The target is a bacterial ferritin-like diiron domain-containing protein.

Target sequence: MAKLNDKDYDIVSVIYHSSQAAEICSKYVQDAAREGDKEAEQFFHDVQDKNESLVARGKDLLRSRM

Starting binder sequence: SELKRRALKALQEAAEIIVRNNLPEKERNRVADKLFEKVKRMGVQEKDIKFTINILLTAVRKGIPLEQIKALIKITVDLMN

A model of the two together, with the target as the first chain:
């Protein structure tokens, strides 16, 4: 049986949650655009971009430990 | 890849069995042992199988919802070499 390791689980969990946040924000960008709210649209787009960067960073981190 | 697709299906099905039947730890370990051998026979490296099963069992122990466990498994399988 593989050794249980909270550290590795935590990395995968953060990748998951960041991916979910990016996906949700892509929908919120569309909502803001339909309403013509450019300030909210920019905010959600920025959050989406930041979370996508965290997903990429998390995957790189995980690859180095697999 | 076809190998990753087959491995993902087997790993997620095992998670379903464990969670939907509310298996106690000893039974979860028995399922995990059979899963290890099944996925090894598919050709997945032992280290990747052990890593992914660890994620599965840890998520089950933490009470993570089944659909989220499946997503965690997919993330791990997608990163396999």

All structures and effects on binding described here are computed, and none has been tested experimentally.

The first variant makes the substitution L57→P in helix 3 of the binder, and predicted affinity is lower than for the starting design. The leucine only grazes target M1 and L4, and the proline grazes A2 instead. Nearby binder residues gain contacts with target L4, while binder R61 loses its salt bridge to target D6. Since little direct contact is at stake, proline's tendency to distort a helix is the likely cause. The starting design remains the running best.

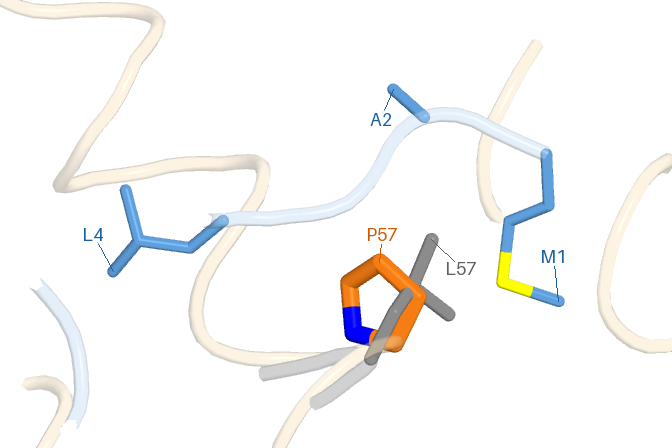
L57→P, with the old side chain in gray, the new one in orange, and target M1, A2 and L4 in blue. Only one of the repeated predictions is pictured each time, with dashes for its possible hydrogen bonds; a bond that most other predictions lack is treated as absent in the text.

Together, K50→Y and F51→D in helix 3 are predicted to diminish binding greatly. Position 50 gives up only a faint contact with target A2. F51, however, lies against target D8, L62 and M66, and the aspartate keeps only the M66 contact while bringing a negative charge close to D8. Lost hydrophobic contact and charge repulsion probably account for most of the drop.

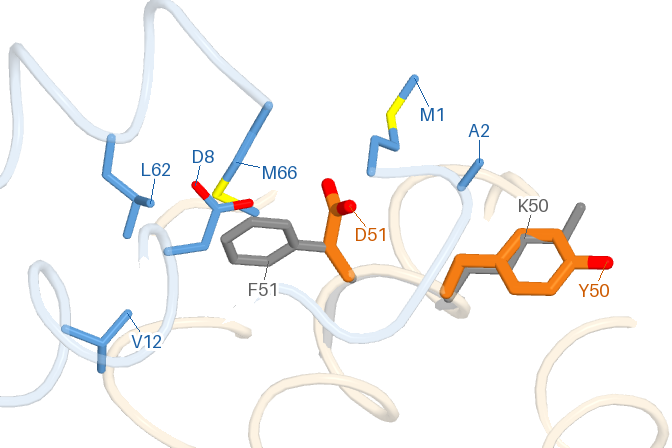
F51→D and K50→Y, with target residues including A2, D8, L62 and M66.

With L79→Y in helix 4 and M80→W in the loop after it, the modelled interaction gets weaker. The tyrosine meets the same target residues as the leucine (K59, L62, R63 and M66), and position 80 still only brushes target M66. The contacts do not explain the loss, though the bulkier rings may fit less comfortably.

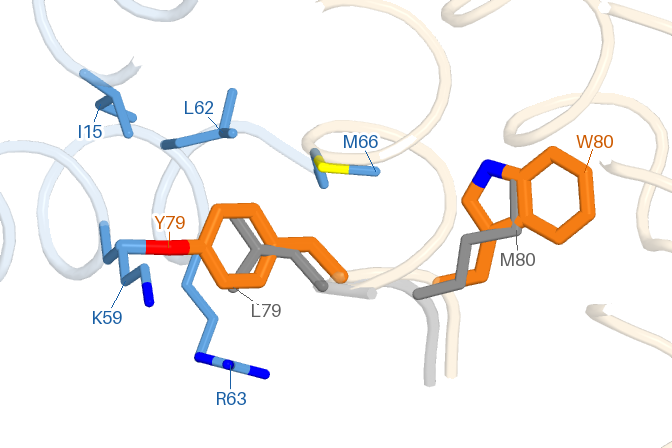
L79→Y and M80→W beside target K59, L62, R63 and M66.

Predicted affinity is lower for N54→M in helix 3 combined with Q68→S in helix 4. N54 hydrogen-bonds to the backbone of target L4 and N5, in the N-terminal loop. Methionine rests against both residues, but its side chain cannot replace those bonds. The short serine, meanwhile, keeps little of the glutamine's contact with target Y16. Either loss could matter.

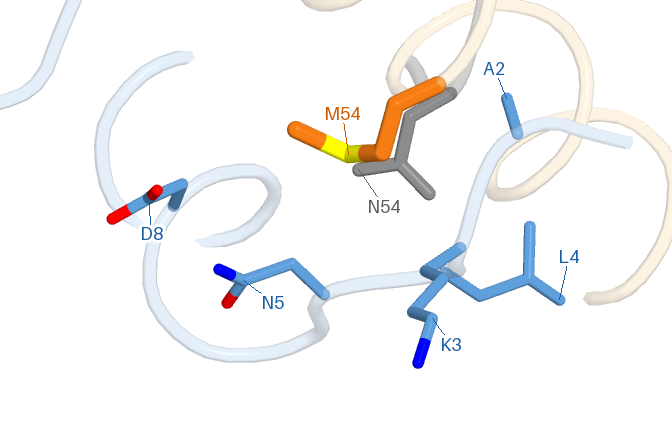
N54→M next to target K3, L4 and N5.

A variant carrying N29→E in helix 2 and Q68→I leaves predicted affinity about the same, and neither substitution is kept. Position 29 has no consistent contact with the target in either form. Isoleucine lies against target Y16 as glutamine does, which suggests that this contact does not need a polar side chain.

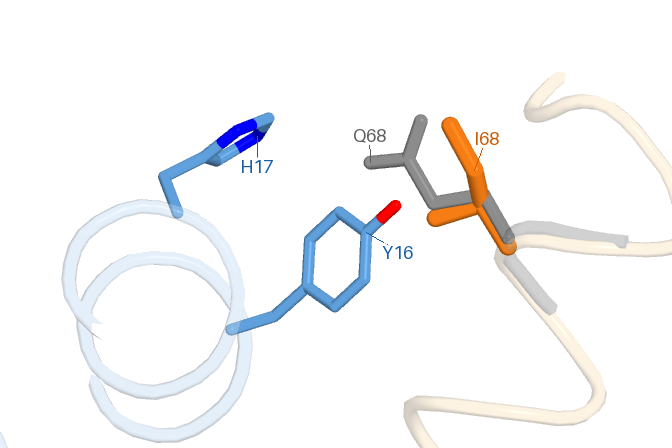
Q68→I with target Y16 and H17.

On its own, N29→L makes no appreciable difference to predicted binding. Neither asparagine nor leucine engages the target steadily from this spot on helix 2, so the added hydrophobic surface presumably has nothing on the target to cover.

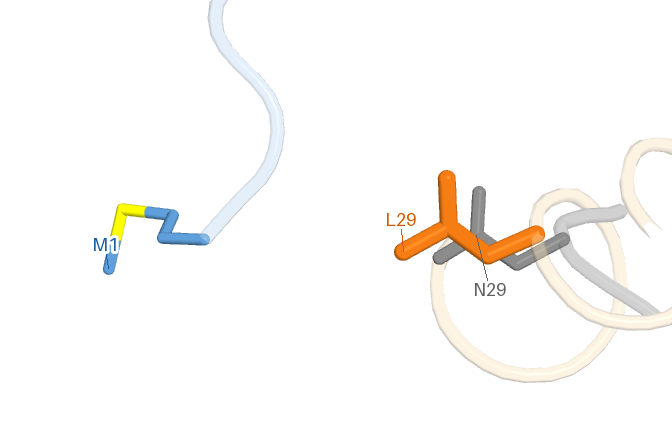
N29→L, shown with target M1.

The modelled interaction is essentially unchanged by D33→A in helix 2 with T76→Y in helix 4. Position 33 stays in marginal contact with target M1. The tyrosine settles against target L62 and M66, whereas the threonine only skims V12 and M66. At the same time, binder F51 loses target M66 and binder I55 loses target Y9, so the large ring may simply trade one set of contacts for another.

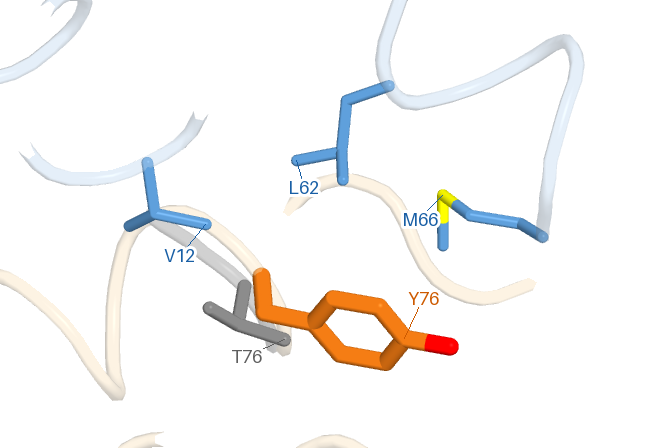
T76→Y among target V12, L62 and M66.

Pairing N54→Q with I75→L in helix 4 is predicted to diminish binding. The longer glutamine bonds to the backbone of target K3 in place of L4 and N5. Leucine keeps the isoleucine's contacts with target I15 and Y16 but not with V12, which binder F51 now touches. Both substitutions are chemically conservative, yet both alter the contacts, and their effects cannot be separated.

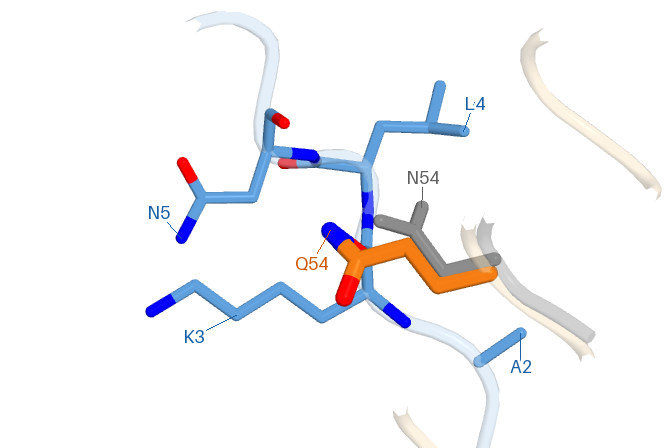
N54→Q along target A2, K3, L4 and N5.

When L57→A is combined with L79→K, the modelled interaction gets weaker. Alanine sits against target L4, and binder T76 gains contact with target M66. The lysine still reaches target K59, L62 and M66, but it puts a positive charge near target R63, where leucine offers a neutral surface. That repulsion is a plausible cause, although it is not tested alone.

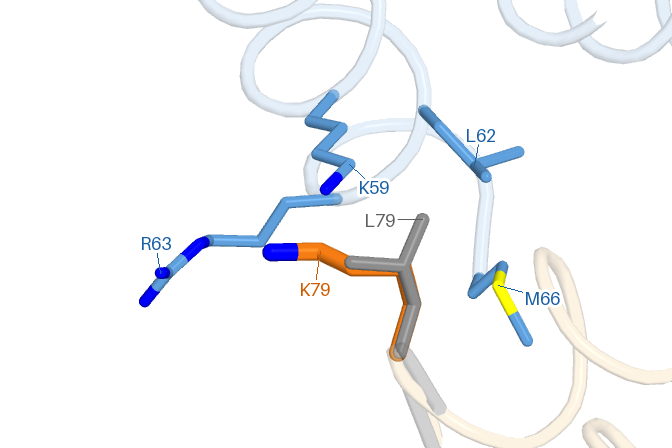
L79→K with target K59, L62, R63 and M66.

Two substitutions in helix 2, N29→M and A32→Y, leave predicted affinity roughly where it is. Position 29 again finds no stable partner, and position 32 only brushes target M1, even as a tyrosine. The salt bridge from binder R61 to target D6 disappears with no evident cost, suggesting that it is not decisive by itself.

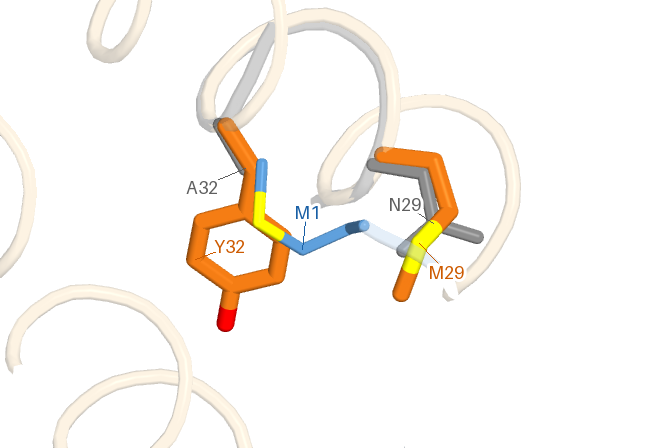
A32→Y and N29→M, shown with target M1.

Predicted binding holds about level with K47→L and N54→I, both in helix 3. Position 47 loses a slight contact with target M66. Isoleucine gives up the asparagine's hydrogen bonds but lies along target K3, L4 and N5. Elsewhere, binder T58 bonds to the backbone of target N5, and binder R61 and I64 meet target L4 and Y9, respectively. These gains may compensate for the missing bonds.

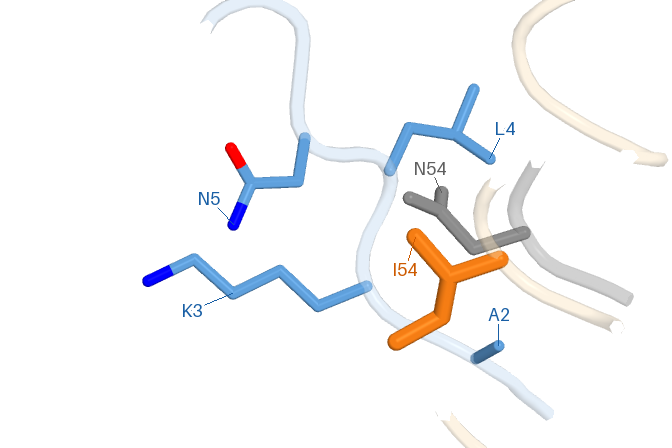
N54→I beside target A2, K3, L4 and N5.

For K47→S with I55→A, also in helix 3, predicted affinity is much lower. I55 nestles against target Y9 and V12, whereas alanine hardly reaches L4 and Y9. The surrounding contacts rearrange: among other shifts, binder F51 gains target L4 and V12, while binder I75 loses V12. The previous variant sheds the same faint contact at position 47 without net harm, so the gap left at position 55 is the likelier cause.

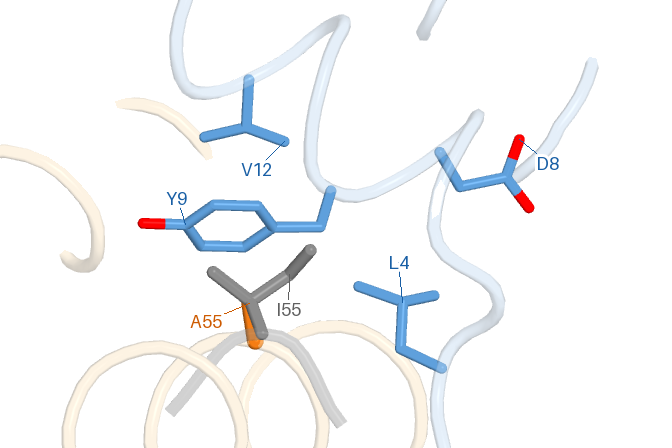
I55→A with target L4, D8, Y9 and V12.

The single substitution T58→V in helix 3 is predicted to boost binding. Valine has nearly the shape of threonine, with a methyl group in place of the hydroxyl. It keeps the contact with target Y9 and adds one with target L4, and a fully nonpolar side chain probably suits the space between that ring and that leucine. This variant replaces the starting design as the running best.

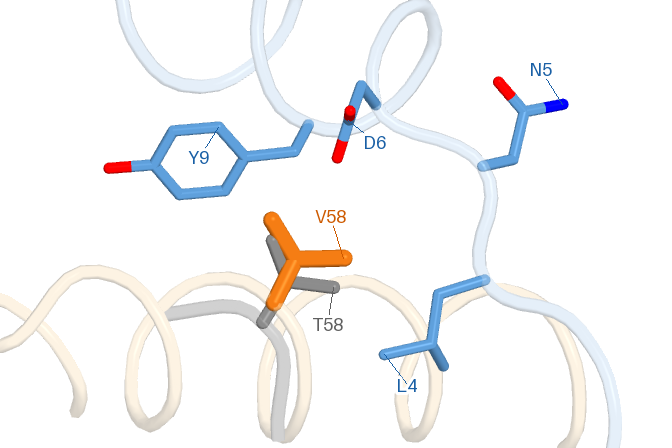
T58→V with target L4, N5, D6 and Y9.

Adding F51→D and T76→I to the new running best makes the modelled interaction much weaker. The aspartate again sits near the like charge of target D8, and this time it keeps none of the phenylalanine's packing. Isoleucine at 76 engages target V12 as binder I55 loses it, and binder K47 bonds to the backbone of target R65. A large drop with two different partner substitutions points to F51→D as the probable cause.

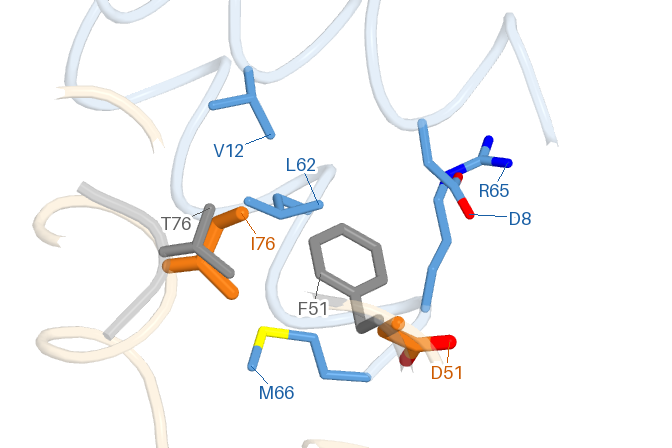
F51→D and T76→I among target D8, V12, L62, R65 and M66.

Predicted affinity is lower with I75→S alone. The isoleucine covers a hydrophobic patch formed by target V12, I15 and Y16, while the small, polar serine only just reaches Y16. Other contacts slip too, including that between binder L72 and target V12. Position 75 appears to need nonpolar bulk, and the isoleucine stays.

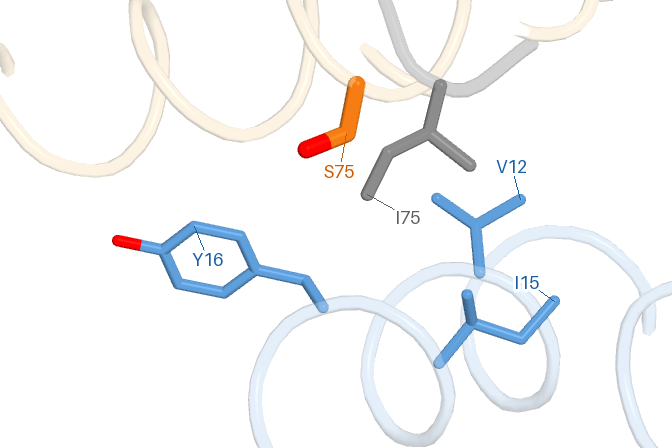
I75→S facing target V12, I15 and Y16.

With K62→R in helix 3 and T76→V, the modelled interaction gets stronger. The lysine lies against target Y9, and arginine keeps that contact while adding salt bridges to target D6 and D10. Its broad guanidinium group is well suited to spanning neighbouring carboxylates. Valine turns the threonine's glancing contacts with target V12 and M66 into closer packing. Either or both may contribute, and both enter the running best.

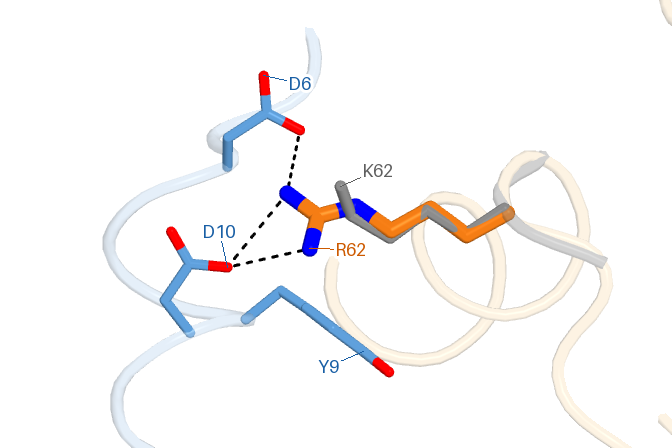
K62→R with target D6, Y9 and D10.

The combination of N54→S and Q68→W is predicted to diminish binding sharply. Serine bonds to the backbone of target K3, abandoning the asparagine's contacts with L4 and N5 and its hydrogen bond to N5. Tryptophan keeps target Y16 and extends to H17. A poorer hold on the target's N-terminal loop may be responsible, but an awkward fit of the large ring cannot be excluded. Neither substitution is kept.

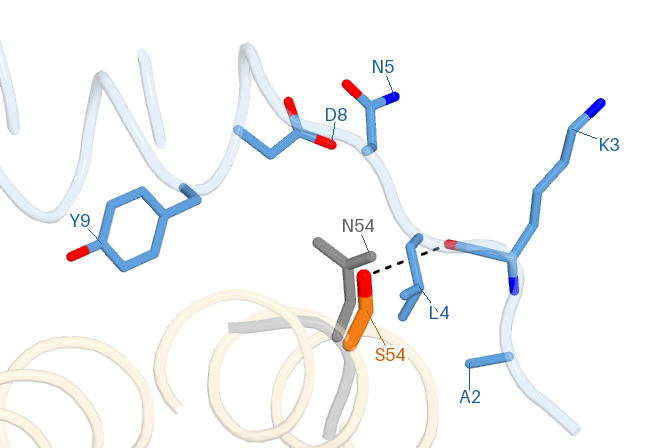
N54→S near target K3, L4 and N5.

Predicted affinity is higher with D48→Y in helix 3 and L72→E in helix 4. The tyrosine rests against target M66, which the aspartate scarcely reaches. Glutamate retains the leucine's contacts with target Y9, V12 and Y16, presumably through its methylene groups, and adds a hydrogen bond to Y9. These gains seem to outweigh binder K47 losing target M66 and binder I75 losing target V12. The share of each substitution is unknown, and both join the running best.

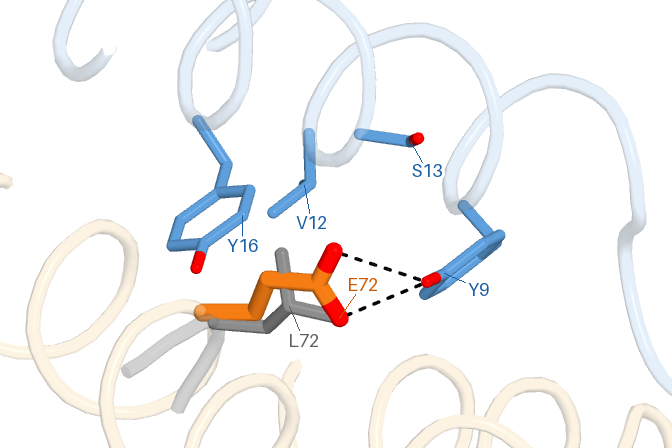
L72→E with target Y9, V12, S13 and Y16.

Introducing Q68→I and A71→E in helix 4 leaves the modelled interaction about as strong as before. Both positions touch target Y16 before and after, and the glutamate forms no salt bridge, so there appears to be little to gain. The running best is unchanged.

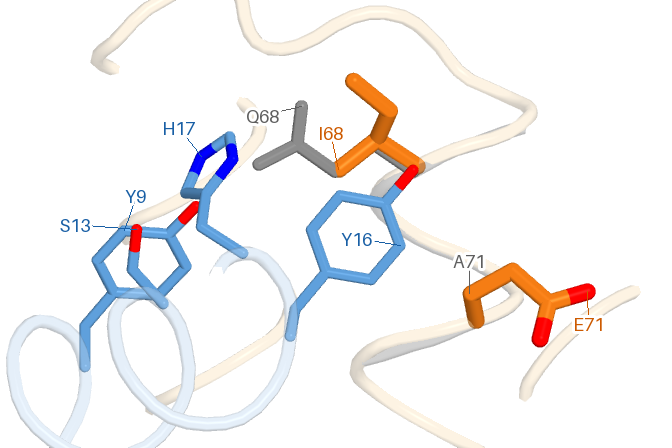
Q68→I and A71→E with target Y9, S13, Y16 and H17.

The best design overall carries D48→Y, T58→V, K62→R, L72→E and T76→V, and its predicted affinity is much higher than that of the starting design. Its interface is modelled with confidence.

Final binder sequence: SELKRRALKALQEAAEIIVRNNLPEKERNRVADKLFEKVKRMGVQEKYIKFTINILLVAVRRGIPLEQIKAEIKIVVDLMN

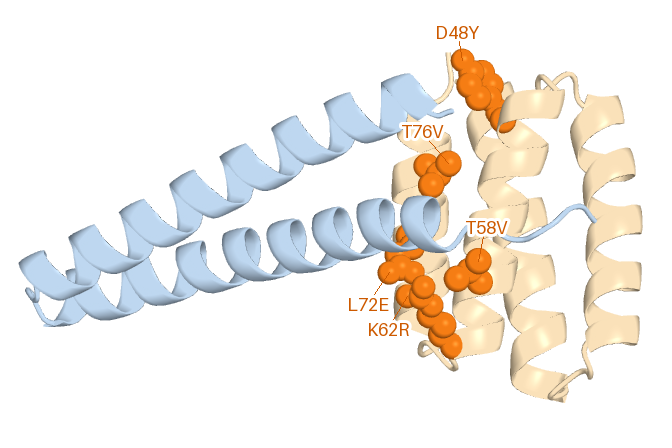
The whole final complex, with the target in pale blue, the binder in pale orange, and the side chains that differ from the start as orange spheres.

Against this target, the predictions favor a largely hydrophobic face on binder helices 3 and 4. F51 supplies a ring against target D8, L62 and M66, while I55 and I75 bring branched nonpolar bulk to the stretch containing target Y9, V12, I15 and Y16. A neutral L79 suits the surface from target K59 to M66, and valine is preferred to threonine at 58, between target L4 and Y9. Binder V76 and Y48 add cover around target M66, although each is only tested as part of a pair.

Polar side chains are favored where they have specific partners: binder R62 with target D6 and D10, and binder E72 with target Y9, again on the evidence of paired substitutions. Binder N54 holds the target's loop at L4 and N5, and of its replacements only isoleucine appears in a variant with no predicted loss. At binder position 68, either glutamine or isoleucine serves against target Y16.

The predictions argue against proline within helix 3, small side chains at binder positions 55 and 75, a negative charge near target D8, and probably a positive charge near target R63. The substitutions tried on helix 2, which hardly reaches the target, bring no predicted gain.